# Editing a minibinder against an Actinomycetes zinc/cadmium-binding protein

The starting design was a 75-residue minibinder of four helices, set against an acidic, histidine-bearing surface of a zinc/cadmium-binding protein from Actinomycetes. All structures and outcomes described here are computed predictions, plausible but untested by experiment.

Target sequence: MTTRRPLRAAAAAFFAAALALGMTACSNDDGGKEETTAPETSAPATEETTEATDGNGGDKAEATLADWEGTWVSLDAISKKDSMKPHAEEAAKEHGETYEEIMEEVGETLETDFAGFVVDAERINFFDGLDDADATKAADGGEYKFTEVKVGKHDDHEFSWFIFEGGEGAKYKYVALMELHGEESLAHFHMRYGDDLDAVVNPDNDHWFPTFVNPKEGTDEQLAEVIFHHDH

Starting design: SEERREEIRKSLRAFAREFRKKRQSLSDEELRRNFEDFIRENGFTLEEVREIAEEYGPKSRLFGEIRRYFFLKQQ

Modelled complex:
């Protein structure tokens, strides 16, 4: 169990070049479409508009919290489930690592101070355990509003962090969200959080990518693929 | 031997973790010197280290970083 602070500081000290050779090519870079399938803020997407992120159009790039509406659980929390252990052991053998070593590496990439969060049009509310992945139990959080897009870089690929700033009393001052991607295997998105925006979107931190999925989707094999074998 | 291969694997993994932490703050020359020092100080050969990096590099992120930076950089 890791405190929420040390992970972010450690992530800032991690080598950023781990993904320099196209690791973001985990099917995410060209995913200008994910926003159409991400958060499923409402019933079935009506059209494949690129409006959700607006990274297209540039000066009109906007997002609303509703674009990520739903309940999302961390792959960090999922990676620790008993059902994932055989997959972690198999991955460890393939990576030339022990189970403990691969779980350490997974944690450095995925670890967060919470197990997930619930997003609605105005709020992000966090929960601490997979058993709490219920909208009625997620009360710890705050109101968040979109403020800007920050361009992140990984290798020769650019991507967008959509920045949401928490109101007074919000648990974290900033939440940065990426568009949903990975639909060919398991749809997921990355996020970061913290109280220092420069640290949250630090381009030199090319290593910390907390990852979230719909708790009602994904077989164990699909989850394990993203957790342990995502060729990022 | 198996014992030596395990020694190299463990040592290289530890080096890779430090390399990952320092890559953004050190120059290419410093990083390459650190790698050469790592090999010399542990009494390894470059080829022994390459074998481990090549075996696990396709799947492992840590060993993959070493493989790409020190053995495939000209790509």
């Amino acid at each position: 169990m890791t405190t929420r602070r040390p992970l972010r500081a450690a992530a800032a000290a991690f080598f950023a070049a781990a993904l320099a050779l196209g690791m973001t090519a985990c099917s995410n870079d060209d995913g200008g479409k994910e926003e159409t399938t991400a958060p499923e803020t409402s019933a079935p997407a009506t059209e494949e508009t690129t409006e959700a992120t607006d990274g297209n159009g540039g000066d009109k790039a906007e997002a609303t919290l509703a674009d990520w509406e739903g309940t999302w659980v961390s792959l960090d929390a999922i990676s620790k489930k008993d059902s994932m252990k055989p997959h972690a052991e198999e991955a460890a053998k393939e990576h030339g690592e022990t189970y403990e070593e691969i779980m350490e590496e997974v944690g450095e990439t995925l670890e967060t101070d919470f197990a997930g969060f619930v997003v609605d049009a105005e709020r992000i509310n966090f929960f601490d355990g997979l058993d709490d992945a219920d909208a009625t139990k997620a009360a710890d959080g705050g109101e968040y509003k979109f403020t800007e897009v920050k361009v992140g870089k990984h290798d020769d690929h650019e991507f967008s962090w959509f920045i949401f700033e928490g109101g007074e009393g919000a648990k974290y001052k900033y939440v940065a969200l990426m568009e949903l991607h990975g639909e060919e295997s398991l749809a997921h998105f990355h996020m970061r959080y913290g109280d220092d925006l420069d640290a949250v979107v630090n381009p030199d931190n090319d290593h910390w990518f907390p990852t979230f999925v719909n708790p009602k989707e994904g077989t164990d094999e699909q989850l394990a693929e993203v957790i342990f074998h995502h060729d990022h | 031997s198996e014992e030596r291969r395990e020694e190299i694997r463990k040592s290289l993994r530890a080096f890779a973790r430090e390399f990952r932490k320092k890559r953004q703050s050190l120059s290419d020359e410093e990083l390459r010197r650190n790698f050469e020092d790592f090999i010399r100080e542990n009494g390894f050969t470059l080829e022994e280290v390459r074998e481990i990096a090549e075996e696990y590099g396709p799947k492992s992120r840590l060993f993959g970083e070493i493989r790409r930076y020190f053995f495939l950089k000209q790509q």

Binder helix 1 presented a row of arginines to the target's glutamates. R9 formed a salt bridge with target E101, R13 with E97, E101 and E104, R17 with E104 and E108, and R20 with E105. Binder Y56, K59 and S60, in helix 3 and the following loop, lay along the target stretch from E94 to G96. In binder helix 4, R61 rested against target H232 and L62 against target E105.

Each candidate was made from the running best and compared with it.

## Q24->F

The candidate carrying Q24->F ranked lower than the starting design. Binder Q24, in helix 1, had only grazed target D204, and with phenylalanine there the binder could not be placed reliably. An aromatic ring is a poor partner for a carboxylate, but so faint a contact explained little. The start remained the running best.

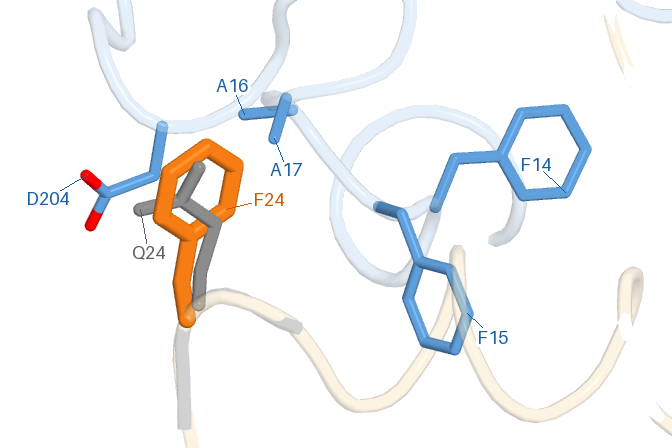
Q24->F laid onto the earlier pose, with the old side chain in gray, the new one in orange and target residues, including F14, F15 and D204, in blue. The close-ups each come from a single predicted structure, whose polar contacts are dashed; the text counts only contacts that most of the models share.

## L62->Y

L62->Y was predicted to be advantageous. In binder helix 4, leucine had leaned against target E105. Tyrosine kept that contact and added a hydrogen bond to target E108, while the pose shifted and binder R61 gained packing and a salt bridge with E105. Tyrosine probably suited this spot because its ring can cover a glutamate's carbon stem while its hydroxyl reaches a carboxylate. This candidate became the running best.

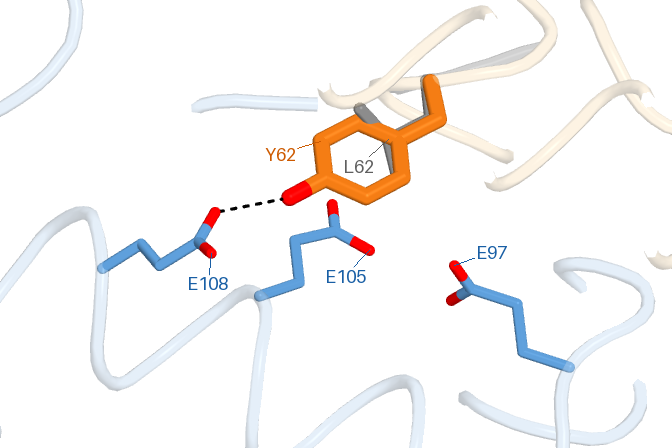
L62->Y with target E97, E105 and E108, the old binder overlaid on the new pose.

## Q24->K

With Q24->K, the design was expected to be a much weaker binder. In the running best, binder Q24 now lay against target D204 and D206 and hydrogen-bonded to D206. The lysine variant had no dependable pose, although its charge matched these aspartates. Losing the amide's hydrogen bond may have mattered in this arrangement, and the edit was dropped.

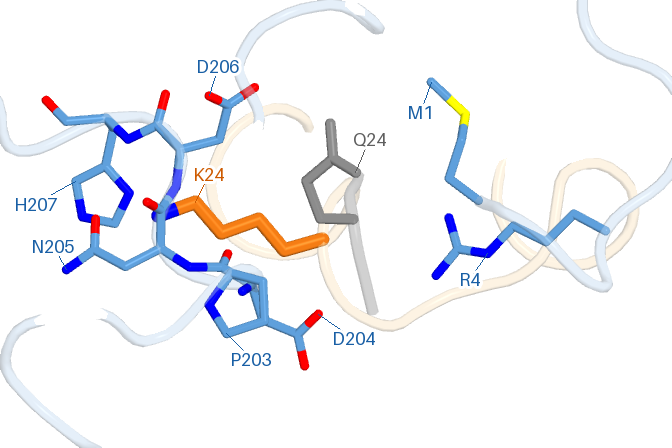
Q24->K superimposed on the earlier pose, near target D204, N205, D206 and H207.

## K59->R

K59->R ranked far lower than the running best and was discarded. Binder K59, in helix 3, had rested on target E94 and made a backbone hydrogen bond to target H95. Arginine preserved the charge, yet the binder's placement became uncertain. Its broad guanidinium group may have fitted poorly where the two chains ran so close.

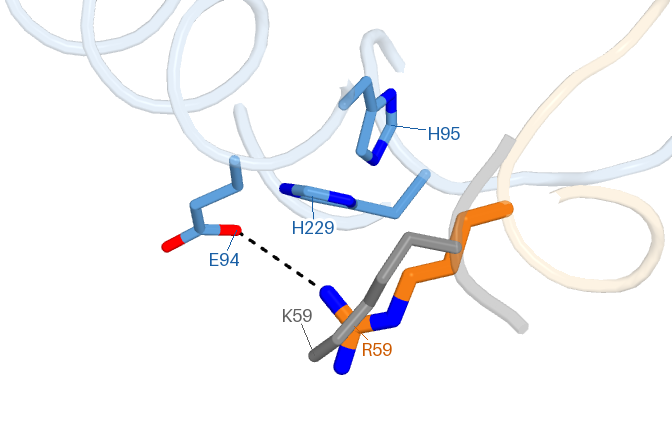
K59->R beside target E94, H95 and H229.

## R61->K

R61->K was predicted to be highly damaging. From helix 4, binder R61 had touched target E105 and D231 and formed a salt bridge with E105. No trustworthy pose emerged with lysine, which is shorter and offers fewer hydrogen-bond donors. This suggested that the site needed arginine's reach or shape, and R61 stayed.

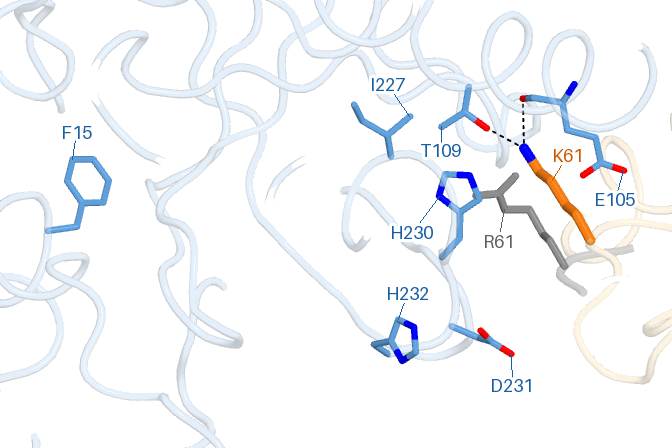
R61->K among target E105, T109, I227, D231 and H232.

## R61->L

The R61->L candidate also ranked far lower and was set aside. Leucine could not reproduce the salt bridge to target E105, and it put a nonpolar group where arginine had met E105 and D231. The complex was again poorly defined. Taken with the lysine result, this implied that neither charge nor hydrophobic bulk alone could stand in for binder R61.

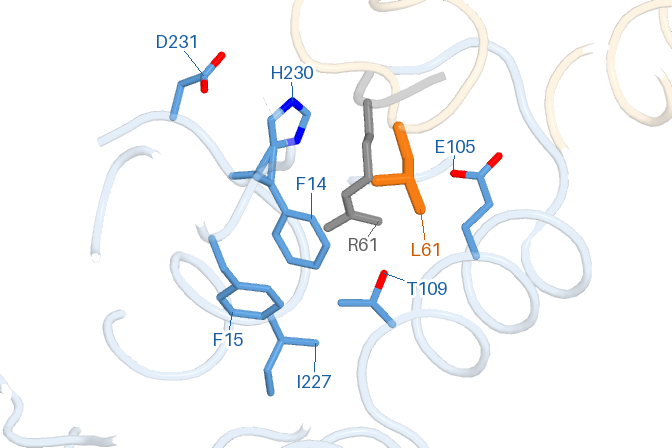
R61->L among target E105, T109, I227, H230 and D231.

## R9->L

A much weaker binder was expected from R9->L. Binder R9, in helix 1, had paired with target E101 and donated a hydrogen bond to the backbone of target G96. A leucine side chain can do neither, which probably explains why no reliable pose was found. The running best kept R9.

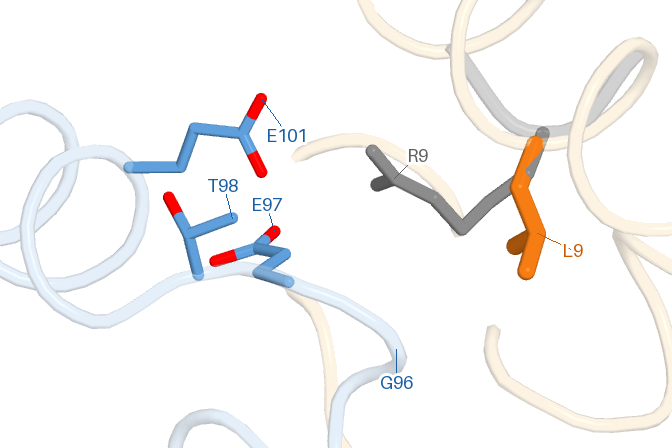
R9->L facing target G96, E97, T98 and E101.

## E29->I/I66->V

Together, E29->I/I66->V were predicted to be severely damaging. Neither binder E29 in helix 2 nor I66 in helix 4 had made a lasting target contact, so the contacts did not explain why the pose became uncertain. A disturbance of the binder's own fold was possible, but neither edit was tested alone. Both were dropped.

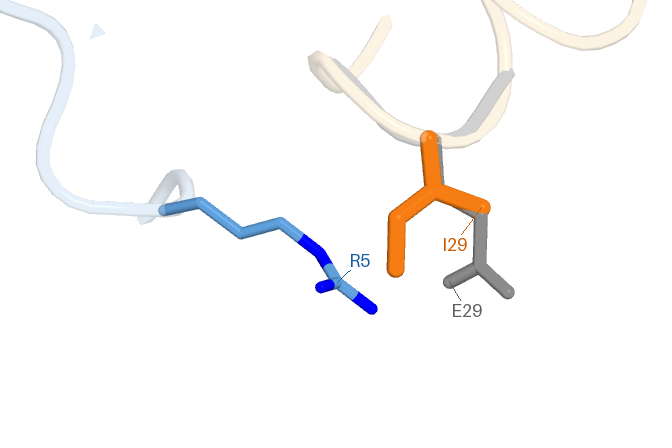
E29->I placed on the earlier pose, with target R5.

## K21->R/Q24->F/Y62->L

The combination K21->R/Q24->F/Y62->L ranked far lower and was not kept. In the running best, binder K21 in helix 1 had formed a salt bridge with target E108, while Q24 and Y62 had hydrogen-bonded to target D206 and E108 respectively. Arginine could in principle keep the bridge, but phenylalanine and leucine lack hydrogen-bonding side chains, and the candidate had no convincing pose. The result agreed with the earlier comparisons at positions 24 and 62, leaving the effect of K21->R unknown.

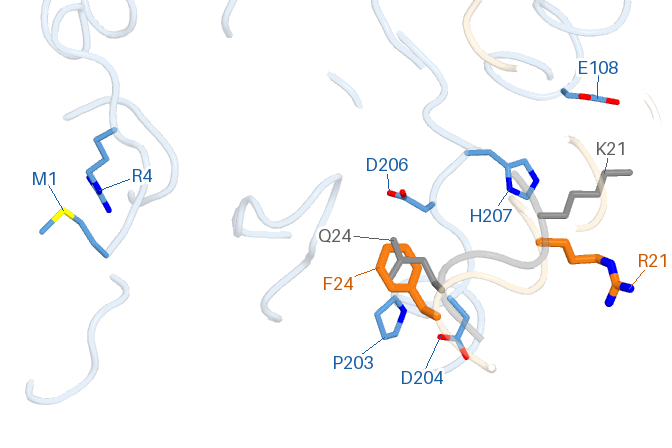
Q24->F and K21->R with target E108, D204, D206 and H207.

## S27->H/E65->P/K73->R

S27->H/E65->P/K73->R was expected to give a far weaker binder. Binder S27 and K73 lay in loops and E65 in helix 4, none in steady contact with the target, so no lost contact accounted for the unresolved pose. Proline lacks the backbone NH that a helix needs and might have distorted the segment carrying binder R61 and Y62, though its effect was not isolated. The running best was unchanged.

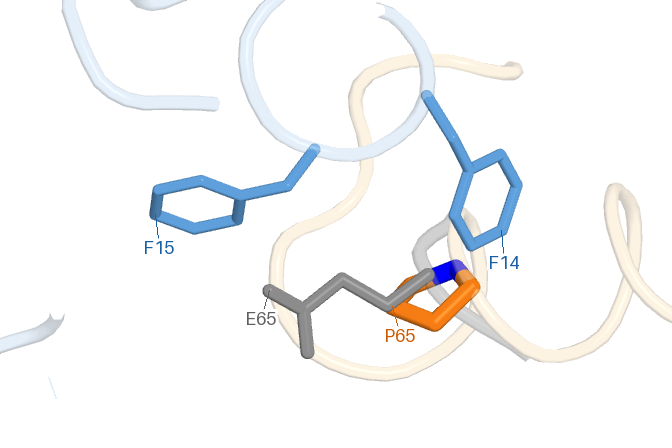
E65->P overlaid on the earlier pose, near target F14 and F15.

## R67->W/Y69->R

R67->W/Y69->R ranked far higher and became the running best. Neither of these helix 4 positions held a steady target contact, before or after. The pose shifted, however, so that binder R23 gained a salt bridge with target D206 and binder F63 settled against target G96. The benefit was presumably indirect, perhaps through the seating of helix 4 within the binder, and could not be assigned to either edit.

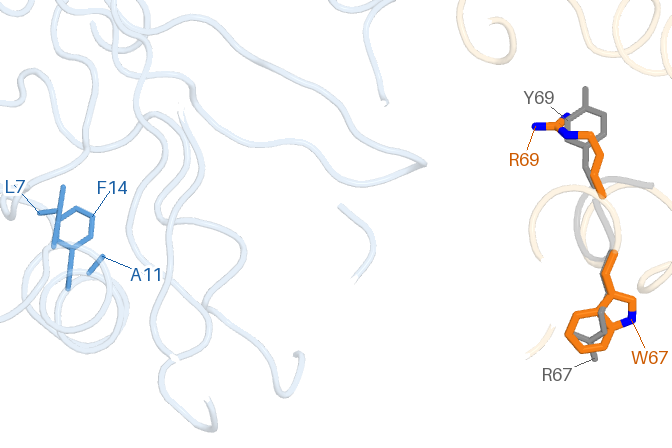
R67->W and Y69->R with target L7, A11 and F14.

## R20->Q/K21->L

The pair R20->Q/K21->L was predicted to be damaging. In helix 1, binder R20 had by now formed a salt bridge with target D231, and K21 with target E108. Glutamine found no lasting partner, while leucine leaned on target H207, and in the shifted pose binder R61 gained a hydrogen bond to target T109. These gains apparently did not repay the loss of charge pairing on an acidic surface. Neither edit was carried forward.

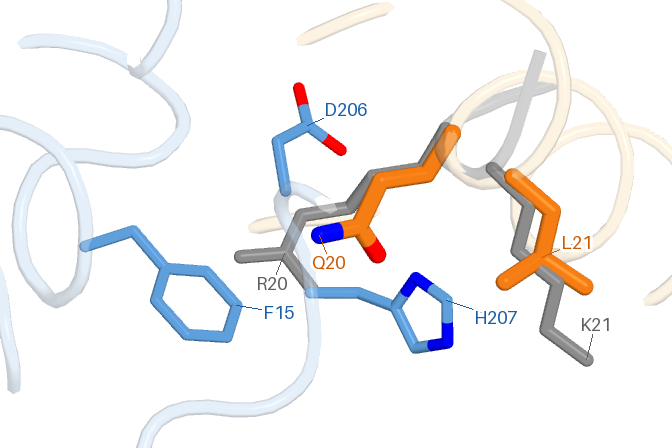
R20->Q and K21->L near target F15, D206 and H207, the old binder laid onto the new pose.

## R13->F/Q24->K/R69->Y

R13->F/Q24->K/R69->Y was predicted to be strongly advantageous, and it became the running best. In helix 1, binder R13 had formed salt bridges with target E97, E101 and E104, plus a hydrogen bond to the E101 backbone. Phenylalanine gave these up and lay against the same glutamates, plausibly covering their carbon stems. Binder K24 replaced glutamine's contacts with a salt bridge to target D206. Position 69 returned to tyrosine, still without a steady target contact.

The pose moved again. Binder R20 left target D231 for E108 and H207, while binder R17 and K21 lost their bridges to E108. No single edit could be credited. Q24->K had ranked far lower on its own in an earlier design, so either its effect depended on its surroundings or the other edits outweighed it.

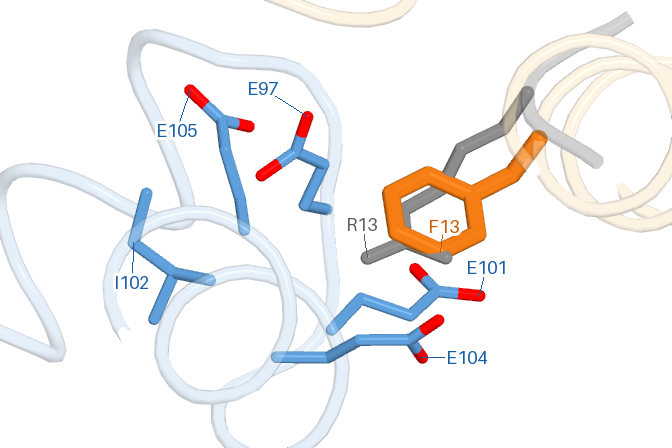
R13->F with target E97, E101, I102, E104 and E105.

## R20->L

R20->L ranked lower than the running best and was rejected. Binder R20 had formed a salt bridge with target E108 and had both rested against and hydrogen-bonded to target H207. Leucine held on to neither. As the pose shifted, binder F13 lost touch with target E104, binder S60 lost its hydrogen bond to target E105, and binder R61 no longer lay against target D231. The arginine thus appeared to help position distant parts of the interface.

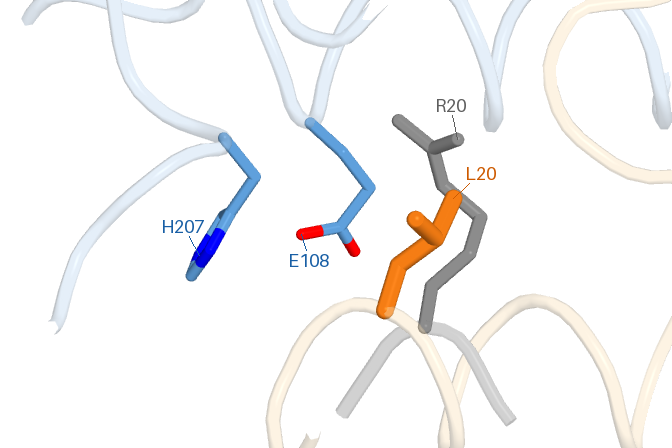
R20->L beside target E108 and H207.

## R20->K

The R20->K candidate was expected to be a weaker binder. Lysine still touched target H207 but lacked the hydrogen bonds to it and the bridge to target E108. In the altered pose, binder R17 and K21 took up contacts with E108, and K21 also met H207, but binder F13, K59 and S60 lost contacts with target E104, E94 and E105 respectively. Engaging E108 and H207 together from position 20 seemed to call for arginine's flat, donor-rich head, and R20 was retained.

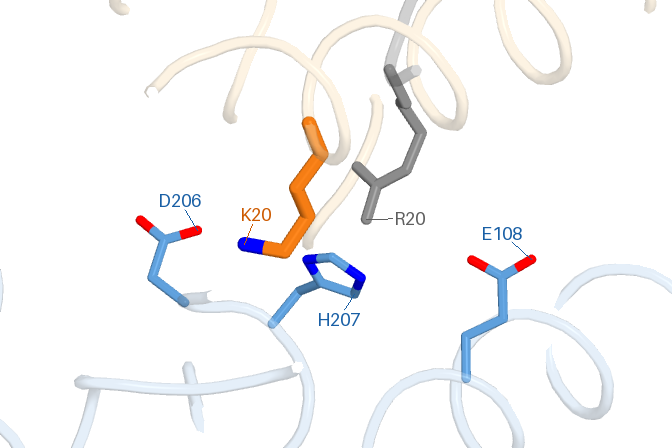
R20->K beside target E108, D206 and H207.

## S60->T/Y62->F

S60->T/Y62->F was predicted to be very damaging. Binder S60, in the loop before helix 4, had nestled against target H95 and hydrogen-bonded to target E97 and E105, while binder Y62 lay on target E105 and E108. The candidate could not be placed with confidence. Threonine's extra methyl may have crowded the loop, or the loss of tyrosine's hydroxyl may have left the ring ill suited to its acidic neighbors. The two effects were not separated, and neither edit was kept.

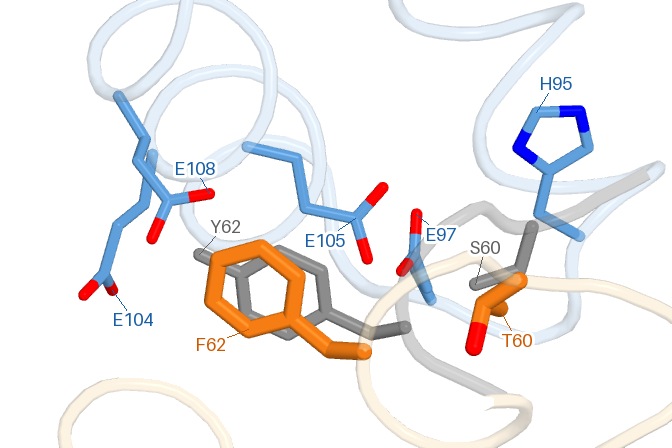
S60->T and Y62->F with target H95, E97, E104, E105 and E108.

## The final design and what the target favors

The best design overall was the candidate made by R13->F/Q24->K/R69->Y. It ranked far higher than the start, had a confidently predicted interface, and carried the net edits R13->F/Q24->K/L62->Y/R67->W.

Final design: SEERREEIRKSLFAFAREFRKKRKSLSDEELRRNFEDFIRENGFTLEEVREIAEEYGPKSRYFGEIWRYFFLKQQ

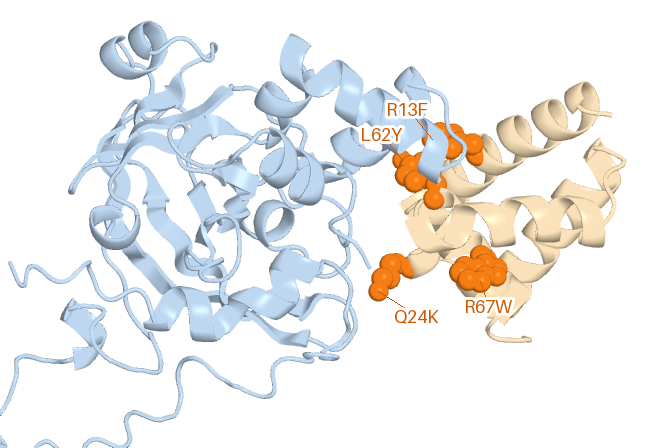
The whole final complex, with the target in pale blue, the binder in pale orange and side chains that differ from the start as orange spheres.

The predictions favored a binder that met this acidic surface with well-placed positive side chains. On helix 1, that meant arginine at 9 for target G96 and E101, and arginine at 20 for target E108 and H207. Binder R17 paired with target E104 but was never varied. On helix 4, arginine was preferred at 61, where it finally engaged target E105, T109 and D231.

Aromatic rings complemented these charges. Tyrosine was favored over leucine at binder position 62, against target E105 and E108, while binder Y56 and F63 covered target H95 to E97. Beside them, the predictions favored keeping lysine at 59 and, less certainly, a small hydrogen-bonding serine at 60. Binder F13, K24 and the non-contacting W67 were supported only in combination with other edits.

The predictions argued against leucine at binder positions 9, 20 and 61, phenylalanine at 24 and, tentatively, proline in helix 4. They also argued against treating lysine and arginine as interchangeable: at positions 20, 59 and 61, the swap kept the charge and still ranked lower.